# Side-chain replacements in a nanobody against a MoaD/ThiS family protein

The target is a MoaD/ThiS family protein from Chloroflexota: MRVTLFANFREHAGVKSFDLDLPACTTVQQAVEAIIQRYPALRRHWLNEAGEIHAHVHIFVNGEEYLTLPEAERTLLQPQDSLDFFPPVAGGQL

The starting nanobody, numbered sequentially like the target: QVQLQESGGGLVQAGGSLRLSCAASGSFSKIDDFDWDRQAPGKQRELVATISRYGITYYADSVKGRFTISRDNAKNTVYLQMNSLKPEDTAVYYCNADVRISSTVSVDYWGQGTQVTVSS

Structure prediction before any mutation:
């Protein structure tokens, strides 16, 4: 799947975009955790101390914000999916 | 080869408006993201705005509420509408695009820049 980081997340990770090759049945939450294993500097920006995704981090699955999806952080991802990460105050429209 | 061409820069009085354009041309599959960056004399280049292929936008705090990024995918063009301009906005503005060359290859391209000068 294709991962793209926006704004200051690029600086924290040192990369703009990359491919993520994860097992079948990977969820949004699991993808977040796998990305943090590769780019540990993102953890404090993306997860609280309990390991939950910060509400102010905007994650889009194929252009749709994950919190609008029925399974939210448990949404299953496909190999062809796009996963985009925006910091707070992203434009959100479309 | 992909080329990015900025236009629309110039001299404007404080409180005025300008609209920048950047058109992509060449051999490519599609353009994923467009960015506008700027660099003032003696300063580091900074991100001004970005727009994703899905139309999701982000703005630097210094320009939020004054600048609007948009794109026309049929023309492979990104725009920056700059309103309520301040002398602090004086910089060279650069277009950047993340371009899909093939199904597995993306390349980051920069334009030459266009000068924006805001006088008091």
């Amino acid at each position: 799947m294709r991962v793209t980081l926006f704004a200051n997340f690029r600086e924290h990770a040192g990369v703009k975009s990359f491919d993520l090759d994860l097992p079948a049945c990977t969820t949004v939450q699991q993808a977040v955790e796998a990305i943090i294993q590769r780019y540990p500097a993102l953890r404090r920006h993306w997860l609280n101390e309990a390991g939950e995704i910060h509400a102010h981090v905007h994650i889009f699955v194929n252009g749709e914000e994950y919190l609008t999806l029925p399974e939210a952080e448990r949404t299953l991802l496909q190999p062809q999916d796009s996963l985009d990460f925006f910091p707070p105050v992203a434009g959100g429209q479309l | 080869q992909v080329q990015l061409q900025e236009s629309g820069g110039g001299l404007v009085q404080a409180g005025g408006s300008l609209r920048l354009s950047c058109a992509a041309s060449g051999s490519f599959s599609k353009i994923d993201d467009f960015d506008w960056d700027r660099q003032a004399p003696g300063k580091q280049r900074e991100l001004v705005a970005t727009i994703s292929r899905y139309g999701i936008t982000y703005y630097a705090d210094s320009v939020k509420g004054r600048f609007t990024i948009s794109r026309d995918n049929a023309k492979n063009t990104v725009y920056l509408q700059m309103n309520s301009l301040k002398p602090e906005d004086t910089a060279v503005y650069y277009c950047n695009a993340d371009v899909r060359i093939s199904s597995t290859v993306s390349v980051d391209y920069w334009g030459q820049g266009t000068q924006v000068t805001v006088s008091s």

All structures and binding outcomes here come from computer predictions, not from measurements.

## S52F

What happens to affinity when S52F enters the binder? Predicted affinity falls sharply. Ser52, in CDR2, rests against the target's Phe6, but with phenylalanine there, no reliable complex emerges. The ring is probably too large for the space, and the starting design remains the baseline.

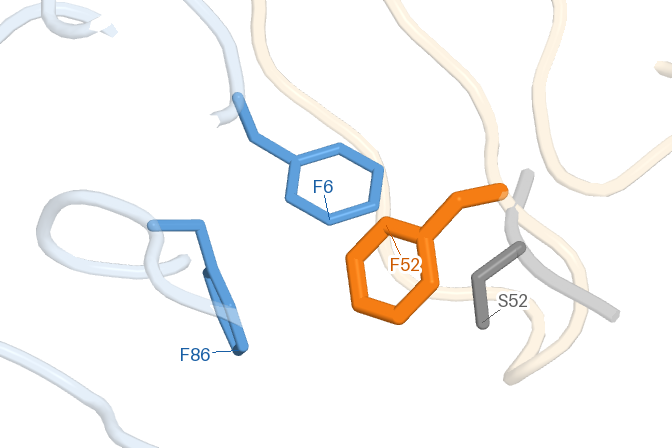
S52F near target Phe6 and Phe86, with the old side chain in gray, the new in orange and target residues in blue. In every panel, a dashed line is a polar contact in that particular model; the text counts only contacts that most of the models share.

## Y58L/R100W/V107E

Is Y58L/R100W/V107E likely to hurt the interaction? No, it should help a great deal. In CDR2, Tyr58 touches the target's Ala7, Phe86 and Pro87. Leucine gives up Ala7 but adds Val89 and Ala90, a nonpolar stretch that suits it. Target Ala90 also gains a contact with binder Leu47 and a backbone hydrogen bond with binder Tyr59.

In CDR3, Trp100 meets the target's Arg2, where Arg100 has no lasting partner, while position 107 stays unengaged. Binder Asp33 also gains a salt bridge to target Arg10. The credit cannot be divided, and all three replacements enter the baseline.

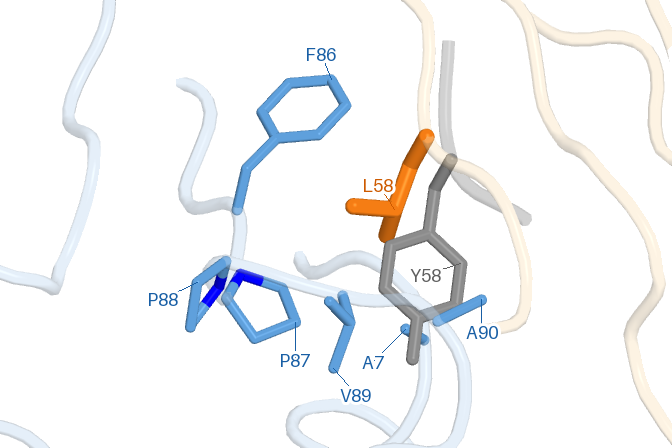
Y58L beside target Ala7, Phe86, Pro87, Val89 and Ala90.

## D35S/I56Y/Y59G

Is D35S/I56Y/Y59G an upgrade or a downgrade? A large predicted downgrade, with no dependable binding arrangement. Ser35 cannot keep aspartate's salt bridge to target Arg10, and Tyr56 adds bulk where isoleucine fits against target Phe60 and Phe86. Gly59 may loosen the backbone that bonds to target Ala90. Any of these could be responsible.

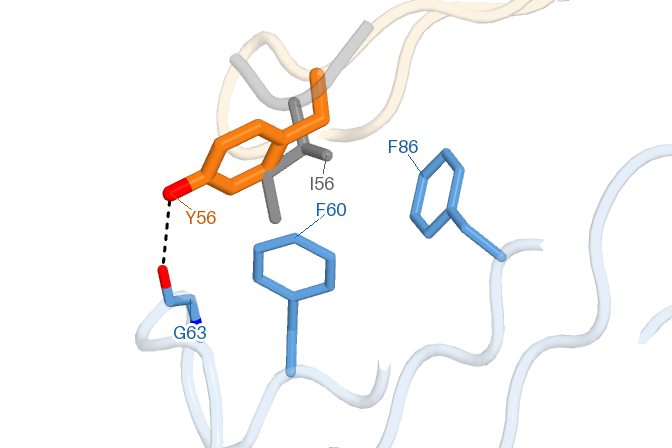
I56Y with target Phe60, Gly63 and Phe86.

## L58K

How does affinity respond to L58K? It is predicted to drop steeply, and the binder's placement becomes uncertain. Leu58 lies against the target's Phe86, Pro87, Val89 and Ala90, which are likely poor surroundings for lysine's charge.

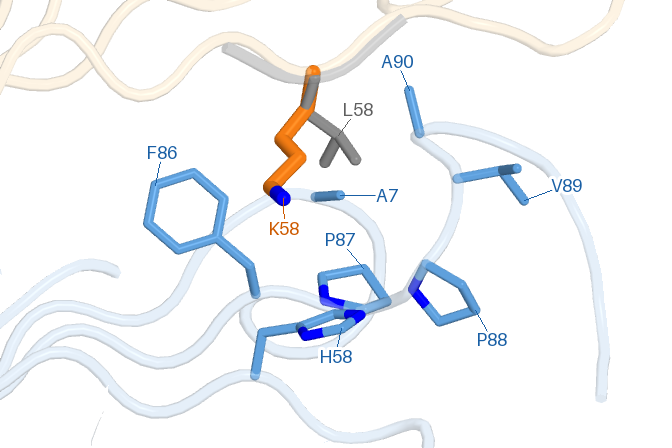
L58K, laid onto the baseline's pose, near target Phe86, Pro87, Val89 and Ala90.

## L58F

Is L58F likely to weaken binding? Yes, the prediction is much worse. Phenylalanine keeps all of leucine's partners and adds target Ala7, while binder Thr50 gains target Phe6. However, the backbone hydrogen bond between binder Tyr59 and target Ala90 disappears. The ring may hold the two backbones apart, costing more than the extra contacts return.

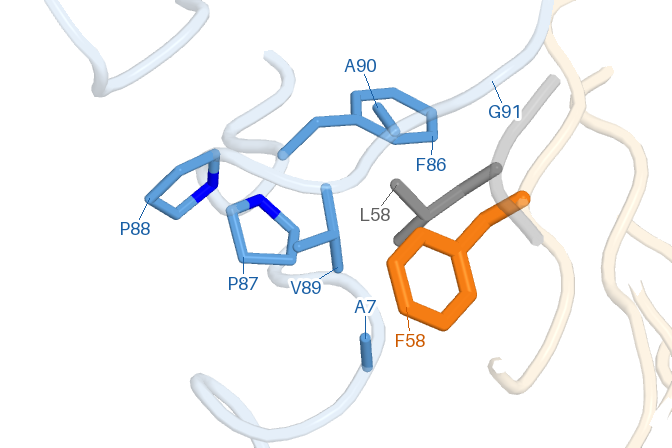
L58F beside target Ala7 and the stretch from Phe86 to Gly91.

## Y54D

Is Y54D a step up or down? A long step down in predicted binding, leaving no trustworthy pose. Tyr54, in CDR2, covers the target's Asn62 and Gly63 and hydrogen-bonds to its Ser82. Aspartate offers little surface for that job, and its charge may be repelled by the target's nearby Asp84.

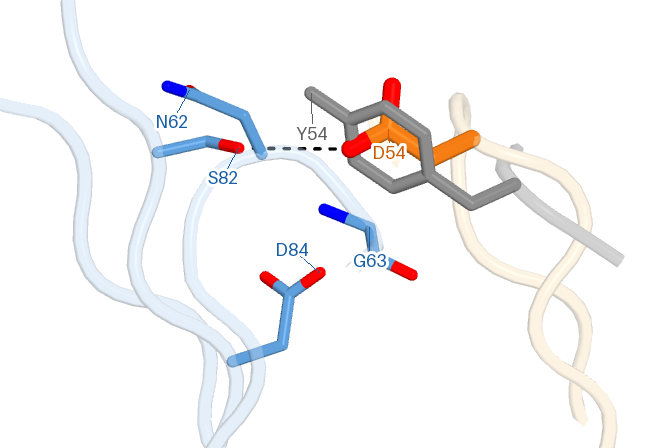
Y54D with target Asn62, Gly63, Ser82 and Asp84.

## K30S

What does K30S do to affinity? Predicted affinity rises. Lys30, in CDR1, has no stable partner, whereas serine hydrogen-bonds to the target's Arg2, which loses its bond to binder Ser106. Removing a positive charge near an arginine plausibly helps too.

Binder Asp32 and Asp98 gain hydrogen bonds to target Thr4 and Ser17, respectively, although Asp32 also comes close to the like-charged target Asp84. K30S joins the baseline.

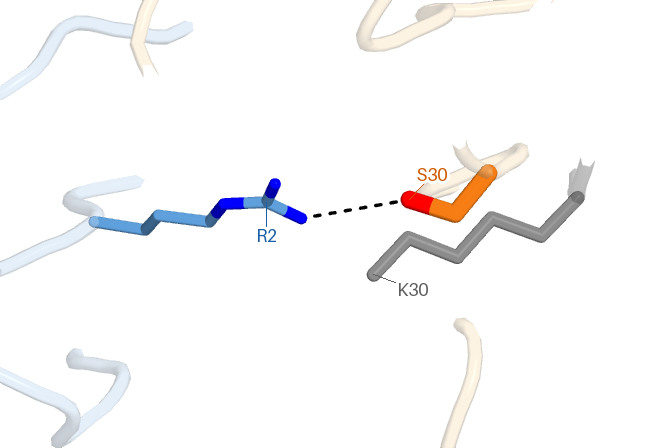
K30S next to target Arg2.

## D33S

Would D33S harm the interaction? No, it is expected to help. This CDR1 position keeps touching target Phe6, while its salt bridge to target Arg10 becomes a hydrogen bond. The contacts alone do not explain the gain. Perhaps a neutral side chain is easier to bury beside Phe6, with binder Asp35 already balancing the arginine. D33S is carried forward.

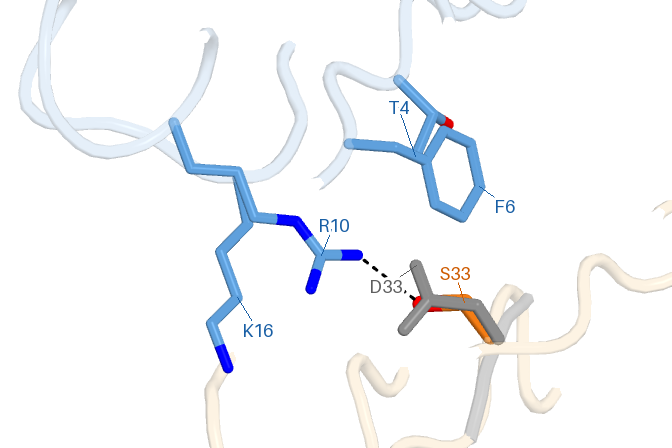
D33S among target Thr4, Phe6, Arg10 and Lys16.

## S52R/I56W/D108R

Does S52R/I56W/D108R count as an upgrade? No, it is a severe predicted downgrade, without a credible complex. Larger residues replace Ser52, against target Phe6, and Ile56, against target Phe60, Gly63 and Phe86. In CDR3, Arg108 puts a like charge where aspartate forms a salt bridge with target Lys16. Crowding and repulsion are both plausible causes.

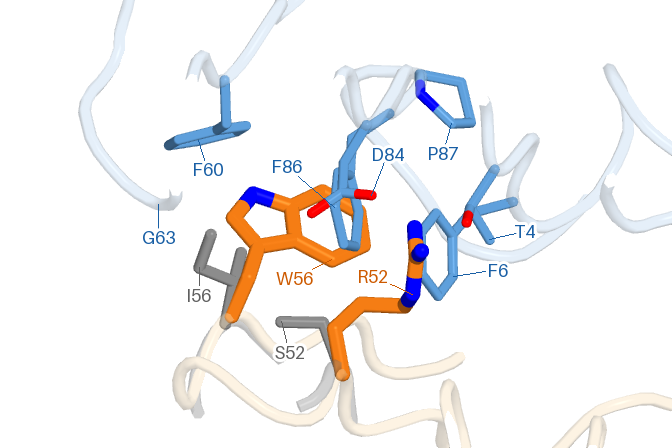
S52R and I56W, laid onto the baseline's pose, near target Phe6, Phe60, Gly63 and Phe86.

## Y59F/S102V/S103D

Where does affinity go with Y59F/S102V/S103D? It holds about steady in the prediction. Phe59 only grazes target Ala90, without Tyr59's backbone bond, so losing that bond is not always costly. Binder Ser102 and Ser103 merely brush target Arg2. Val102 loses that touch, and Asp103 forms no salt bridge. The baseline is unchanged.

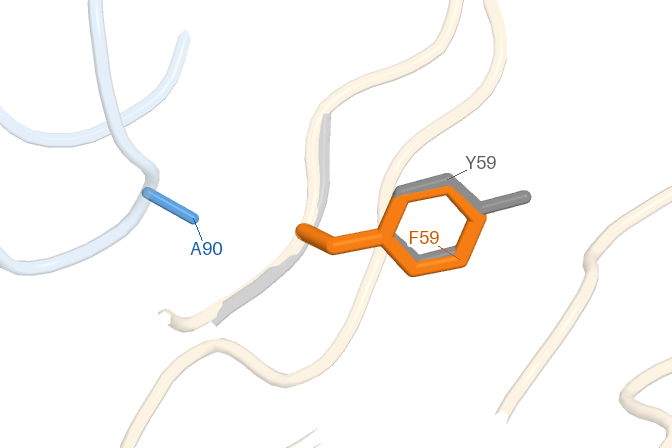
Y59F beside target Ala90.

## S29Y/L58P/S106N

Is S29Y/L58P/S106N likely to hurt? Yes, predicted binding suffers badly, and the binder shifts. Pro58 retains only target Phe86 of leucine's four partners, and binder Leu47 and Tyr59 lose their hold on the target. Asn106 still bonds to target Ser17 but lacks serine's bond to its backbone, while Tyr29, like serine, hardly reaches target Arg2. Proline is the likeliest culprit, though it is not tested alone.

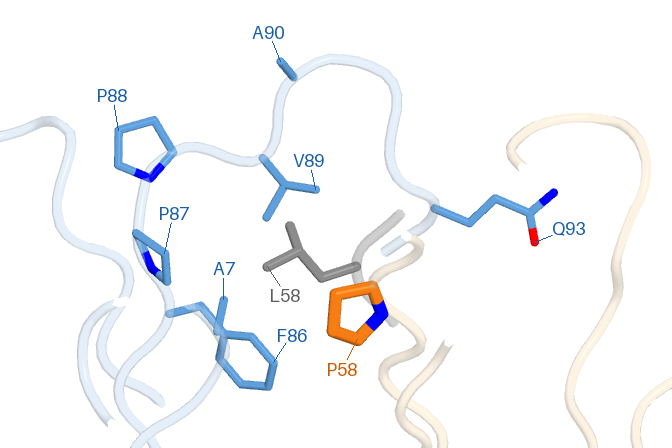
L58P with target Ala7, Phe86, Pro87, Val89 and Ala90.

## T50V/L58F/T104R

Is T50V/L58F/T104R a gain or a loss? A heavy predicted loss. Val50 keeps threonine's contact with target Phe6, and Arg104 adds a salt bridge to target Asp19, which threonine only touches. But Phe58 reaches just Ala7 and Phe86, and the target's Ala90 loses binder Leu47 and Tyr59. L58F is damaging by itself, and its companions do not rescue it.

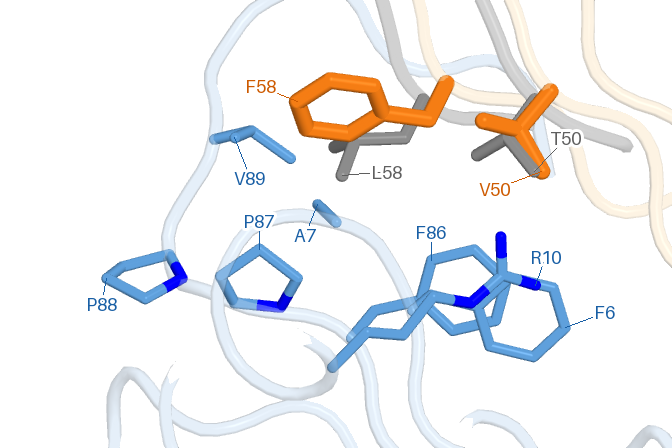
L58F and T50V near target Phe6, Ala7, Phe86 and Pro87.

## S30G/D35H/R53K

What happens to affinity with S30G/D35H/R53K? Predicted affinity falls. Gly30 loses the hydrogen bond to target Arg2, and Lys53 loses the one to target Ser82 while keeping a positive charge near Arg2. His35 touches target Phe6 but trades the salt bridge with target Arg10 for a hydrogen bond.

Binder Asp98 pairs with Arg10 instead, yet binder Ser33, Asn96 and Asp98 each lose a hydrogen bond. The thinner polar network probably accounts for the decline.

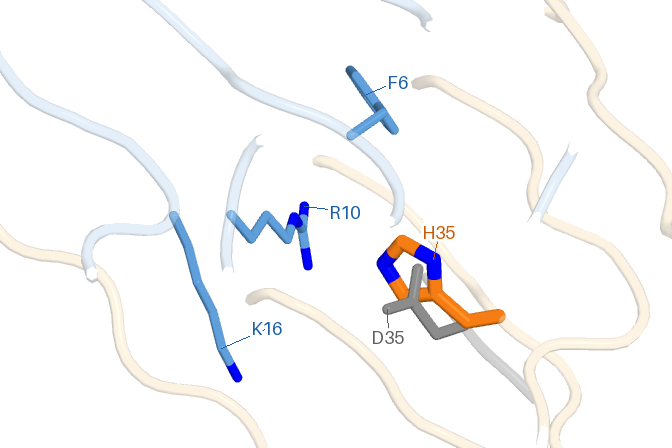
D35H among target Phe6, Arg10 and Lys16.

## I31V/Y54H/S102T

Would I31V/Y54H/S102T weaken the interaction? No, predicted binding stays about the same. Like tyrosine, His54 covers target Asn62 and Gly63 and bonds to Ser82, suggesting that another polar ring can serve. Position 31 has no steady partner either way, and Thr102 loses only a faint touch on target Arg2. Binder Trp100 gains a hydrogen bond to target Ser17, while a few nonpolar contacts lapse. The baseline stands.

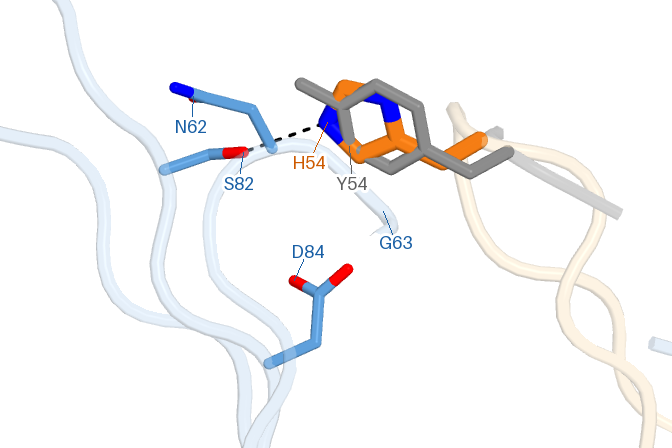
Y54H with target Asn62, Gly63, Ser82 and Asp84.

## L58F/W100F/S103D

Is L58F/W100F/S103D an upgrade or a downgrade? A major predicted downgrade, with a shifted pose. Phe58 picks up target Ala7 but loses Val89 and Ala90. The baseline's Trp100 spans target Arg2, Ser17, Phe18 and Asp19, whereas the smaller phenylalanine keeps only Arg2, and Asp103 makes no lasting contact. Because L58F hurts alone, the cost of W100F is unclear.

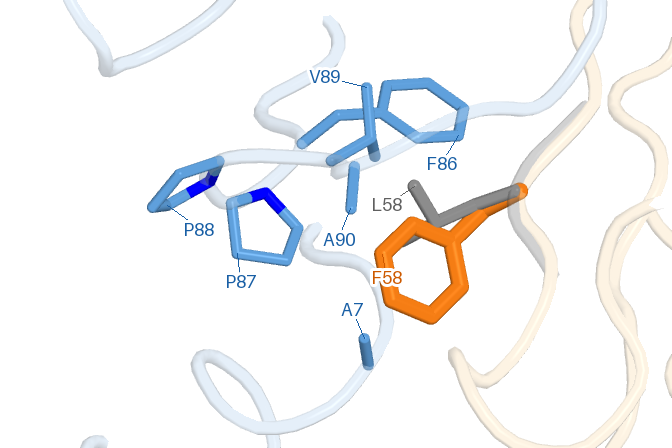
L58F near target Ala7, Phe86, Pro87, Val89 and Ala90.

## D32Y/Y54Q/W100K

How does D32Y/Y54Q/W100K affect affinity? Predicted affinity drops sharply. Tyr32 removes a like charge near target Asp84 and touches Arg2, but gives up the hydrogen bond to Thr4. Gln54 stays against target Asn62 and Gly63 without bonding to Ser82. Lys100 holds none of tryptophan's four partners, perhaps because it lacks a broad face and is repelled by target Arg2. These losses cannot be weighed separately.

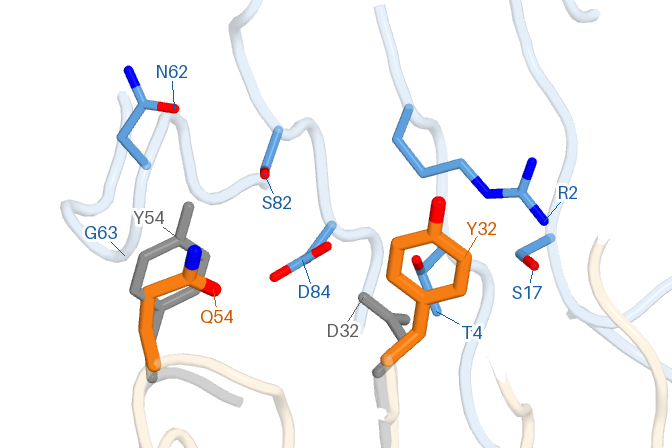
Y54Q and D32Y near target Arg2, Thr4, Asn62, Gly63, Ser82 and Asp84.

## What this target wants from a binder

The best design carries K30S/D33S/Y58L/R100W/V107E and has a confidently modelled interface, with far better predicted binding than the start: QVQLQESGGGLVQAGGSLRLSCAASGSFSSIDSFDWDRQAPGKQRELVATISRYGITLYADSVKGRFTISRDNAKNTVYLQMNSLKPEDTAVYYCNADVWISSTVSEDYWGQGTQVTVSS

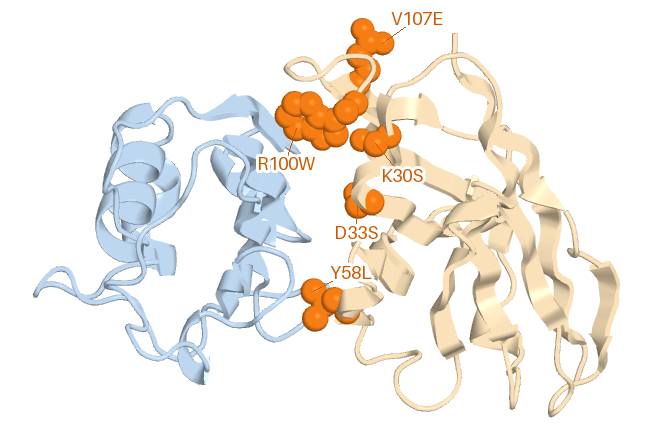
The final complex, with the target in pale blue, the binder in pale orange and the side chains that differ from the start as orange spheres.

In CDR2, the predictions favor leucine at 58, against the target's Phe86, Pro87, Val89 and Ala90. They also favor a small residue at 52 beside target Phe6, and a ring that can hydrogen-bond to target Ser82 at 54, whether tyrosine or histidine. Isoleucine at 56 and tryptophan at CDR3 position 100 look worth keeping for their broad contacts, though neither is varied alone.

In CDR1, the predictions prefer small, neutral hydrogen-bonding residues at 30 and 33, facing target Arg2 and Arg10. The best design also keeps Asp35 and Asp108 paired with target Arg10 and Lys16, respectively. Binder positions 31 and 102 appear more forgiving.

The predictions argue against bulk at 52, aspartate at 54, and lysine or phenylalanine at 58. With less certainty, they also disfavor proline at 58 and large aromatics at 56. Even on the target's nonpolar surface, fit appears to matter more than added contact.